# Side chains at the interface of a profilin minibinder

The target is profilin from a ciliate (Ciliophora), a member of a family of small actin-binding proteins. The site considered here spans part of its β-sheet, a neighbouring helix and the surrounding loops.

Target sequence: MVEGLARLGDELTKMNEWAKAVIFDHEGRVIASKGFNVDTKELTPYIHCLESRDVTIGSGFVLNKQHFDVHRFHPPLVYGRRGGPDEGEGIAICQALRDGSPVFGLITYELPILSARAVPQLIDFCRKHIGTVEIPAPN

Starting minibinder, 92 residues: SAKEELERLIRAAVEVFRHDVLYVLKQNGVDTEGLKSLSDEDLSKVVFEELRKSPELLEDFVRKFVANGPVDDTEEETEERIKLFREFIKNN

All structures and binding effects described here are computed predictions, and none has been measured. Each variant carries one edit and is compared with the parent, the best design up to that point.

## The junction of the binder's first two helices

Were the binder to carry leucine in place of Asp20, in its second helix, how would it fare? It is predicted to do far worse than the parent, so Asp20 stays. The aspartate lies against target Leu114 and Ser115 and hydrogen-bonds to the backbone of Ser115 and Ala116. A carboxylate suits the exposed backbone NH groups at the start of a helix. Leucine cannot accept such bonds, which may be why the variant has no reliable placement on the target.

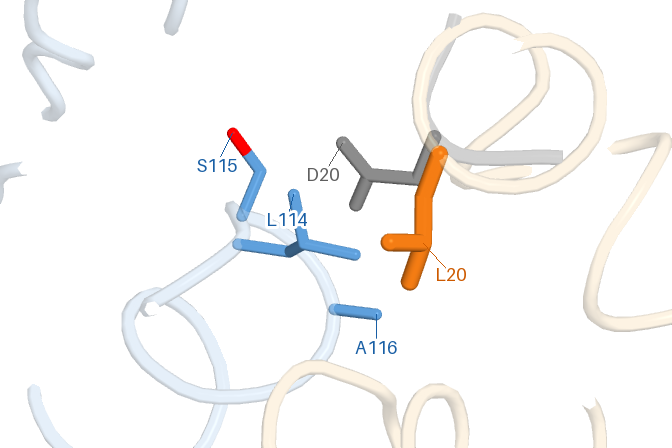
Leucine (orange) in place of Asp20 (gray), with the variant laid onto the parent's pose and target Leu114, Ser115 and Ala116 in blue. Each close-up shows one of several predicted models, with close polar atoms joined by dashes; some don't hold up in repeat predictions, and the text doesn't count them.

Is methionine in place of Phe17, in the loop between these helices, a neutral edit? No, it is predicted to be very detrimental, and Phe17 is kept. The ring nestles against target Tyr79, Ser115 and Ala116, whereas the methionine variant settles into no dependable binding mode. Both side chains are hydrophobic, so the flat, rigid shape of the ring probably matters.

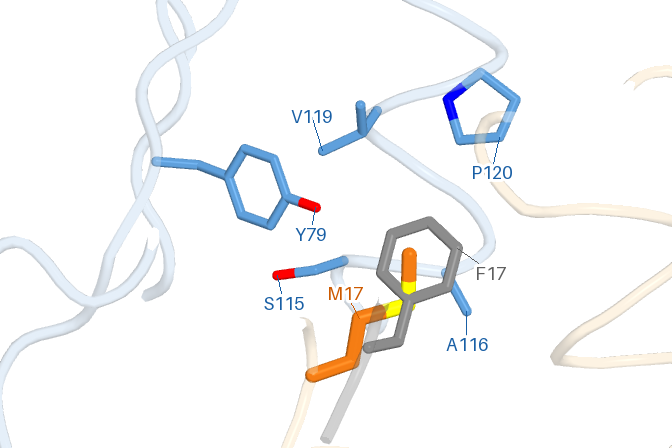
Methionine in place of Phe17, beside target Tyr79, Ser115, Ala116 and Val119.

Is it true that leucine in place of Val16, at the end of the first helix, would impair recognition? No, recognition is expected to improve, and this variant becomes the parent. Both residues hydrogen-bond through their backbone to target Tyr79, but the longer leucine also reaches target Pro138. That nonpolar contact may contribute to the gain, which comes even though binder Asn68 loses its hydrogen bond and packing with target Arg117.

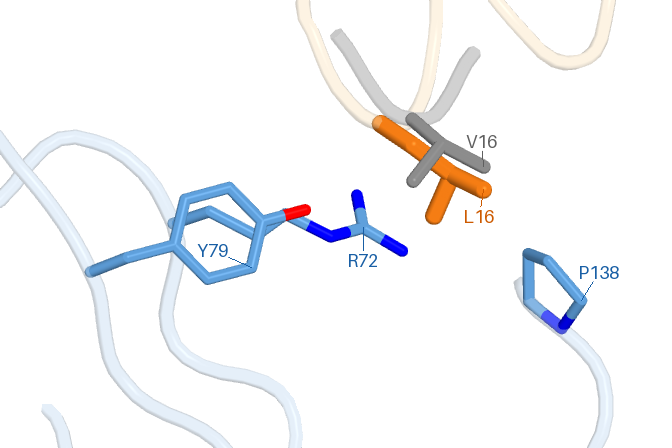
Leucine in place of Val16, with target Arg72, Tyr79 and Pro138.

Is the variant with threonine in place of Leu16 a poorer binder? No, it is predicted to be about equivalent, and the parent keeps leucine. The backbone bond to target Tyr79 survives while the contact with Pro138 disappears, so that contact alone cannot explain leucine's advantage over valine.

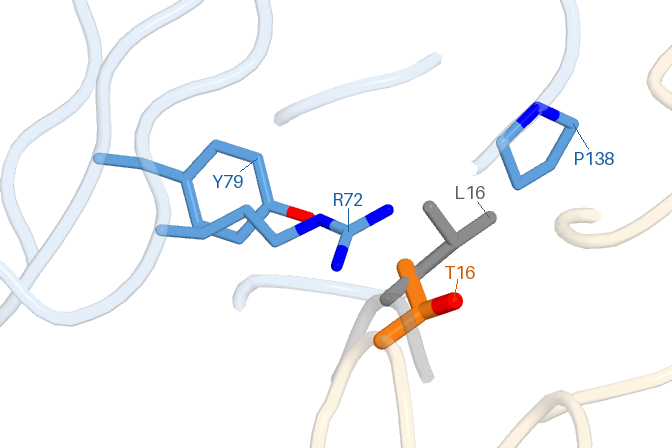
Threonine in place of Leu16, with target Arg72, Tyr79 and Pro138.

## The binder loop beside the target helix

What would proline in place of Val66, in the loop after the fourth helix, do to target engagement? Engagement is expected to become far stronger, and the edit is carried forward. Valine has no lasting contact with the target, and proline only grazes target Ala116 and Pro120. Elsewhere, binder Pro70 now meets target Leu77 and Ile123, and binder His19 gains a hydrogen bond to target Arg81, while binder Lys64 leaves target Leu114. Proline restricts the backbone, so it may act by holding the loop in a shape that presents other residues well.

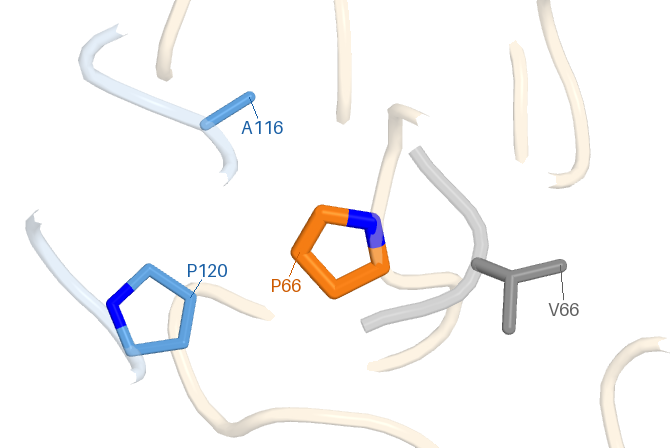
Proline in place of Val66, near target Ala116 and Pro120.

## Around target Tyr79

With Pro66 present, how would the binder fare with valine in place of Leu16? The predicted result is far worse, so leucine remains. In this parent, leucine rests against target Arg72, whereas valine keeps only the backbone bond to target Tyr79. Binder Phe17 also loses target Val119, and binder Pro70 loses target Ile135. These scattered losses suggest that position 16 influences how the whole binder sits.

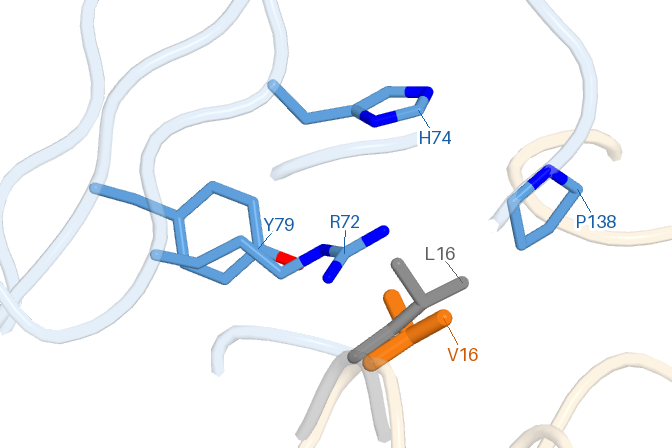
Valine in place of Leu16, with target Arg72, His74, Tyr79 and Pro138.

Is tyrosine in place of Phe17 neutral for binding? No, the computed effect is strongly detrimental, and the edit is dropped. Tyrosine still meets target Tyr79, Ser115 and Ala116 but lacks the parent's contact with Val119. So small a difference hardly explains so large a penalty. One possibility is that the added hydroxyl is poorly accommodated in a snug, largely nonpolar space.

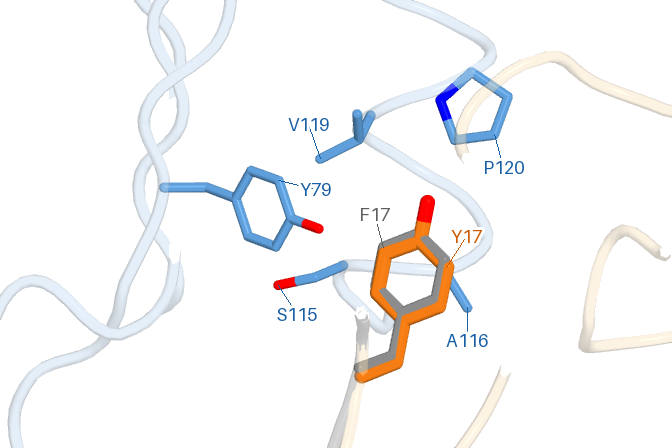
Tyrosine in place of Phe17, among target Tyr79, Ser115, Ala116 and Val119.

Would glycine in place of Phe17 impair recognition? Yes, the predicted impairment is severe, and the parent stands. The ring that touches target Tyr79, Ser115, Ala116 and Val119 is gone, and no trustworthy bound arrangement emerges. Lost packing and a more flexible loop could both contribute.

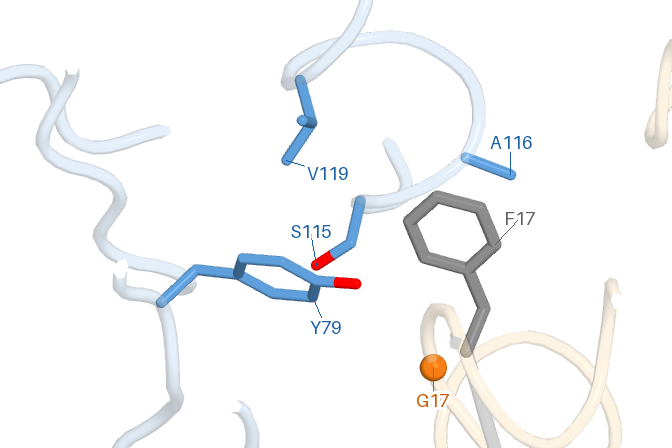
Glycine in place of Phe17, with target Tyr79, Ser115, Ala116 and Val119.

Does tryptophan in place of Phe17 make a poorer binder? No, modelled binding is about the same, and Phe17 is retained. The indole touches target Tyr79, Ser115, Ala116 and Val119, just as phenylalanine does. The site apparently accepts a larger aromatic group, so size alone is unlikely to account for the tyrosine result.

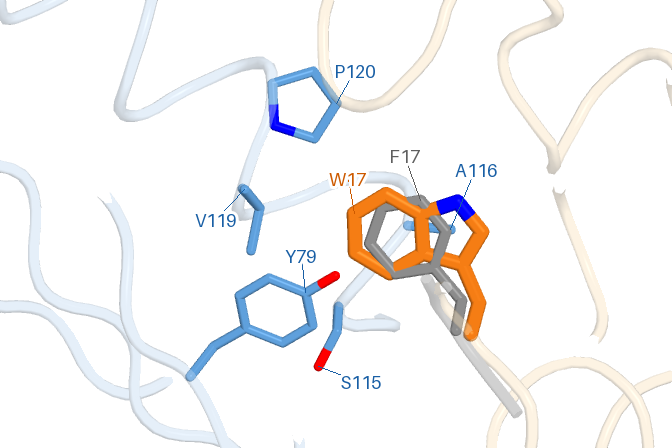
Tryptophan in place of Phe17, among target Tyr79, Ser115, Ala116 and Val119.

## Between the target's sheet and helix

How would methionine in place of Pro70, a binder loop residue, affect engagement? Little change is predicted, and the parent stays as it is. Proline contacts target Leu77, Ile123 and Ile135, while methionine keeps Leu77 and Ile123 and exchanges Ile135 for His74 and Tyr79. Binder His19 gains target His71, and binder Asp72 parts from both target Pro120 and the like-charged Asp124. The gains and losses appear to cancel.

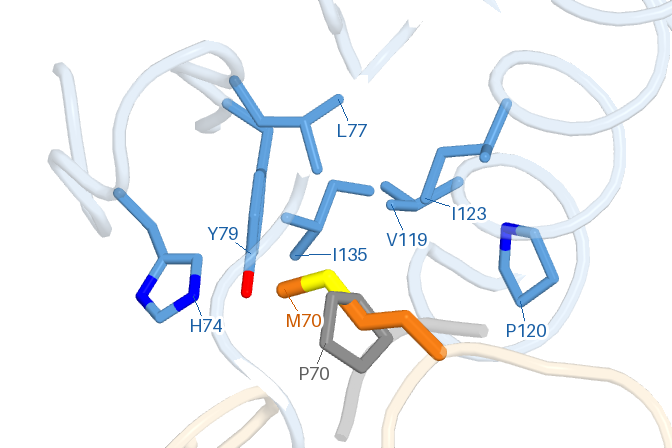
Methionine in place of Pro70, with target His74, Leu77, Tyr79, Ile123 and Ile135.

Were the binder to carry tyrosine in place of Pro70, how would it compare? It is predicted to bind better, and it becomes the new parent. Tyrosine keeps proline's contacts with target Leu77, Ile123 and Ile135, adds His74, Tyr79 and Val119, and hydrogen-bonds to Tyr79. A broad ring with a polar tip seems well matched to this hydrophobic patch and its polar groups. Meanwhile binder His19 gains target His71, binder Phe17 gives up target Val119, and binder Asp72 leaves target Pro120.

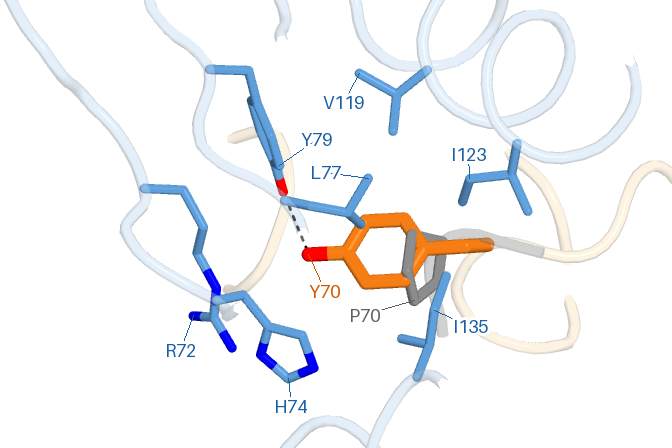
Tyrosine in place of Pro70, with target His74, Leu77, Tyr79, Val119, Ile123 and Ile135.

Is methionine in place of Phe65, in the loop after the fourth helix, a neutral edit? Yes, it is predicted to be roughly neutral, and Phe65 stays. Phenylalanine leans on target Ala116, which methionine merely brushes, and binder His19 loses target His71. Close packing by a ring at position 65 therefore seems dispensable.

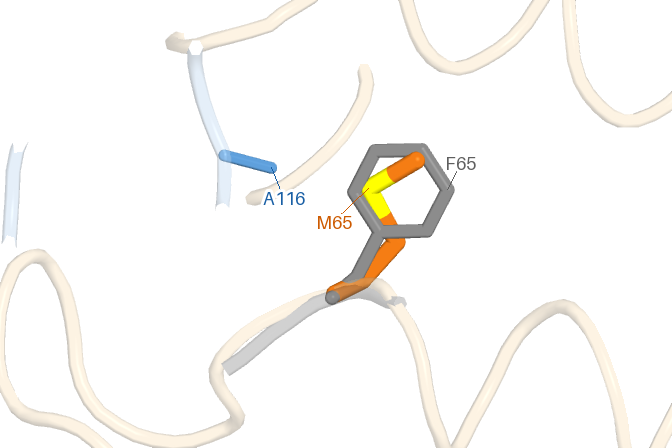
Methionine in place of Phe65, beside target Ala116.

Is it true that alanine in place of Phe17 would impair recognition? Yes, recognition is expected to suffer greatly, so the edit is not kept. Where the ring covers target Tyr79, Ser115 and Ala116, the methyl group scarcely reaches Ala116, and binder His19 again loses target His71. Alanine lacks glycine's unusual flexibility, which points to the missing ring as the problem the two variants share.

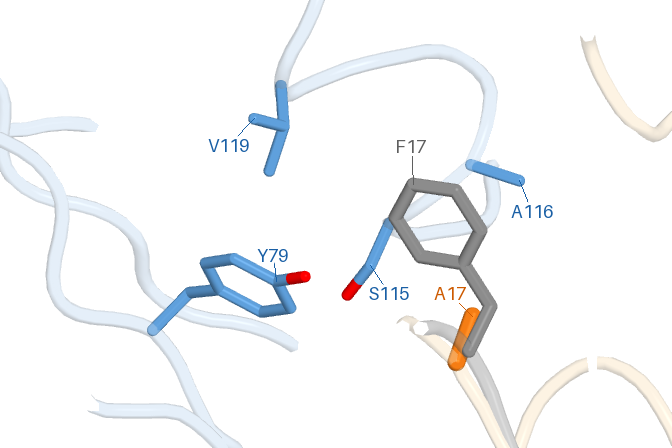
Alanine in place of Phe17, with target Tyr79, Ser115, Ala116 and Val119.

Is the variant with serine in place of Tyr70 a poorer binder than the parent? Yes, it is predicted to be far poorer, and Tyr70 remains. Serine holds none of tyrosine's contacts across the sheet and helix, including the hydrogen bond to target Tyr79. Binder Phe17 regains target Val119 and binder Lys64 regains target Leu114, without making up the loss. A hydroxyl seems of little use here without the ring that positions it and fills the patch.

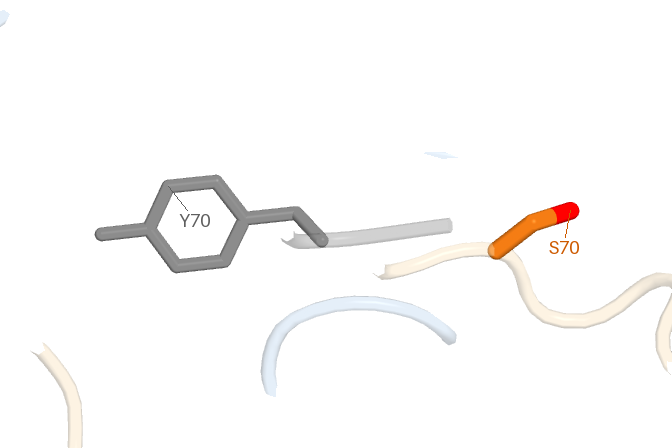
Serine in place of Tyr70, with the parent laid onto the variant's pose.

What follows for engagement from glutamine in place of Tyr70? Modelled engagement becomes far weaker, so tyrosine is kept. Glutamine only skims target Pro120, Ile123 and Ile135, replacing neither the ring's packing nor its bond to target Tyr79. Binder Leu16 also loses target Pro138. Despite its greater reach than serine, this flexible, polar side chain appears ill suited to a mostly hydrophobic surface.

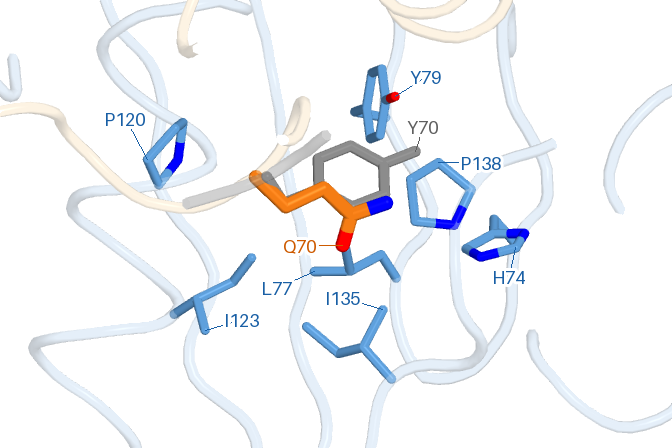
Glutamine in place of Tyr70, with target Leu77, Tyr79, Pro120, Ile123 and Ile135.

## The target's sheet and flanking loops

How would the binder fare with glutamate in place of Leu16? It is expected to do worse than the parent, which keeps leucine. Glutamate preserves both the backbone bond to target Tyr79 and the contact with Pro138, so its own contacts do not explain the decline. Elsewhere, binder His19 loses target His71, and binder Asp72 is no longer close to target Asp124. The cost of partly shielding a charge from water is one possible cause.

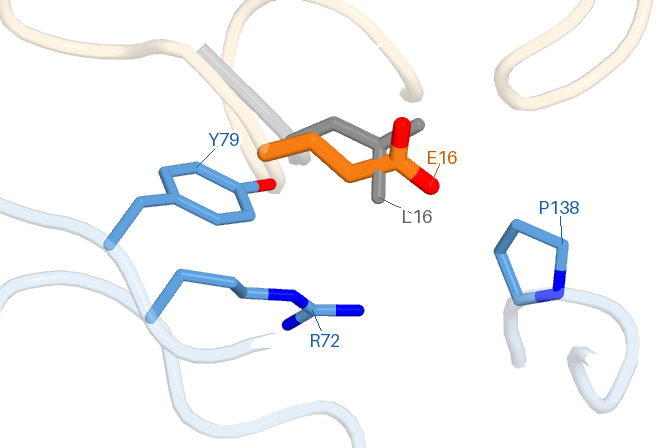
Glutamate in place of Leu16, with target Arg72, Tyr79 and Pro138.

Is tyrosine in place of His19, in the second helix, neutral for binding? Yes, computed binding is about level, and His19 is retained. Histidine lies against target His71, Arg81 and Pro85 and hydrogen-bonds to Arg81. Tyrosine still touches Arg81 and Pro85 but bonds instead to the backbone of target Gly84 and Pro85. One set of polar contacts seems to substitute for the other.

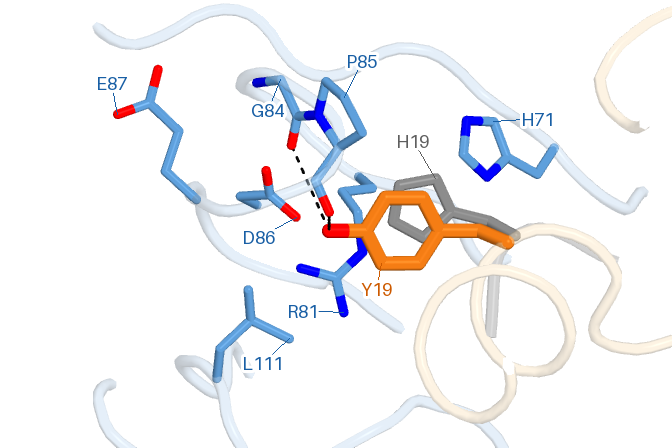
Tyrosine in place of His19, with target His71, Arg81, Gly84 and Pro85.

## The whole interface

The best design overall carries leucine in place of Val16, proline in place of Val66 and tyrosine in place of Pro70. It is predicted to bind far better than the starting design, and its interface is modelled with confidence.

Final sequence: SAKEELERLIRAAVELFRHDVLYVLKQNGVDTEGLKSLSDEDLSKVVFEELRKSPELLEDFVRKFPANGYVDDTEEETEERIKLFREFIKNN

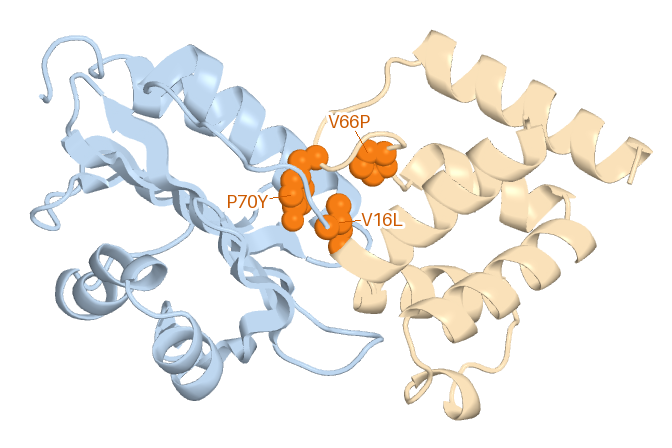
The final complex, with the target in pale blue, the binder in pale orange and the side chains that differ from the start as orange spheres.

The predictions favor two aromatic anchors on the binder, both touching target Tyr79. Position 17 calls for phenylalanine or tryptophan. Position 70 does best with tyrosine, which spans the patch around target Leu77 and Ile123 and adds a hydrogen bond. In support, the predictions favor aspartate at 20 to bond to the start of the target helix, proline at 66, probably to shape the loop, and leucine at 16, although threonine matches it in a parent without Pro66. There is more latitude at 19, which accepts histidine or tyrosine, and at 65, which accepts phenylalanine or methionine.

Other contacts are not tested by any edit. Binder Glu15 and Lys26 form salt bridges with target Arg72 and Asp86 respectively, binder Tyr23 rests on target Leu111 and Leu114, and binder Asp72 remains near the like charge of target Asp124.

For predicted binding, the choices to avoid are leucine at 20, valine or glutamate at 16, serine or glutamine at 70, and glycine, alanine, methionine or even tyrosine at 17.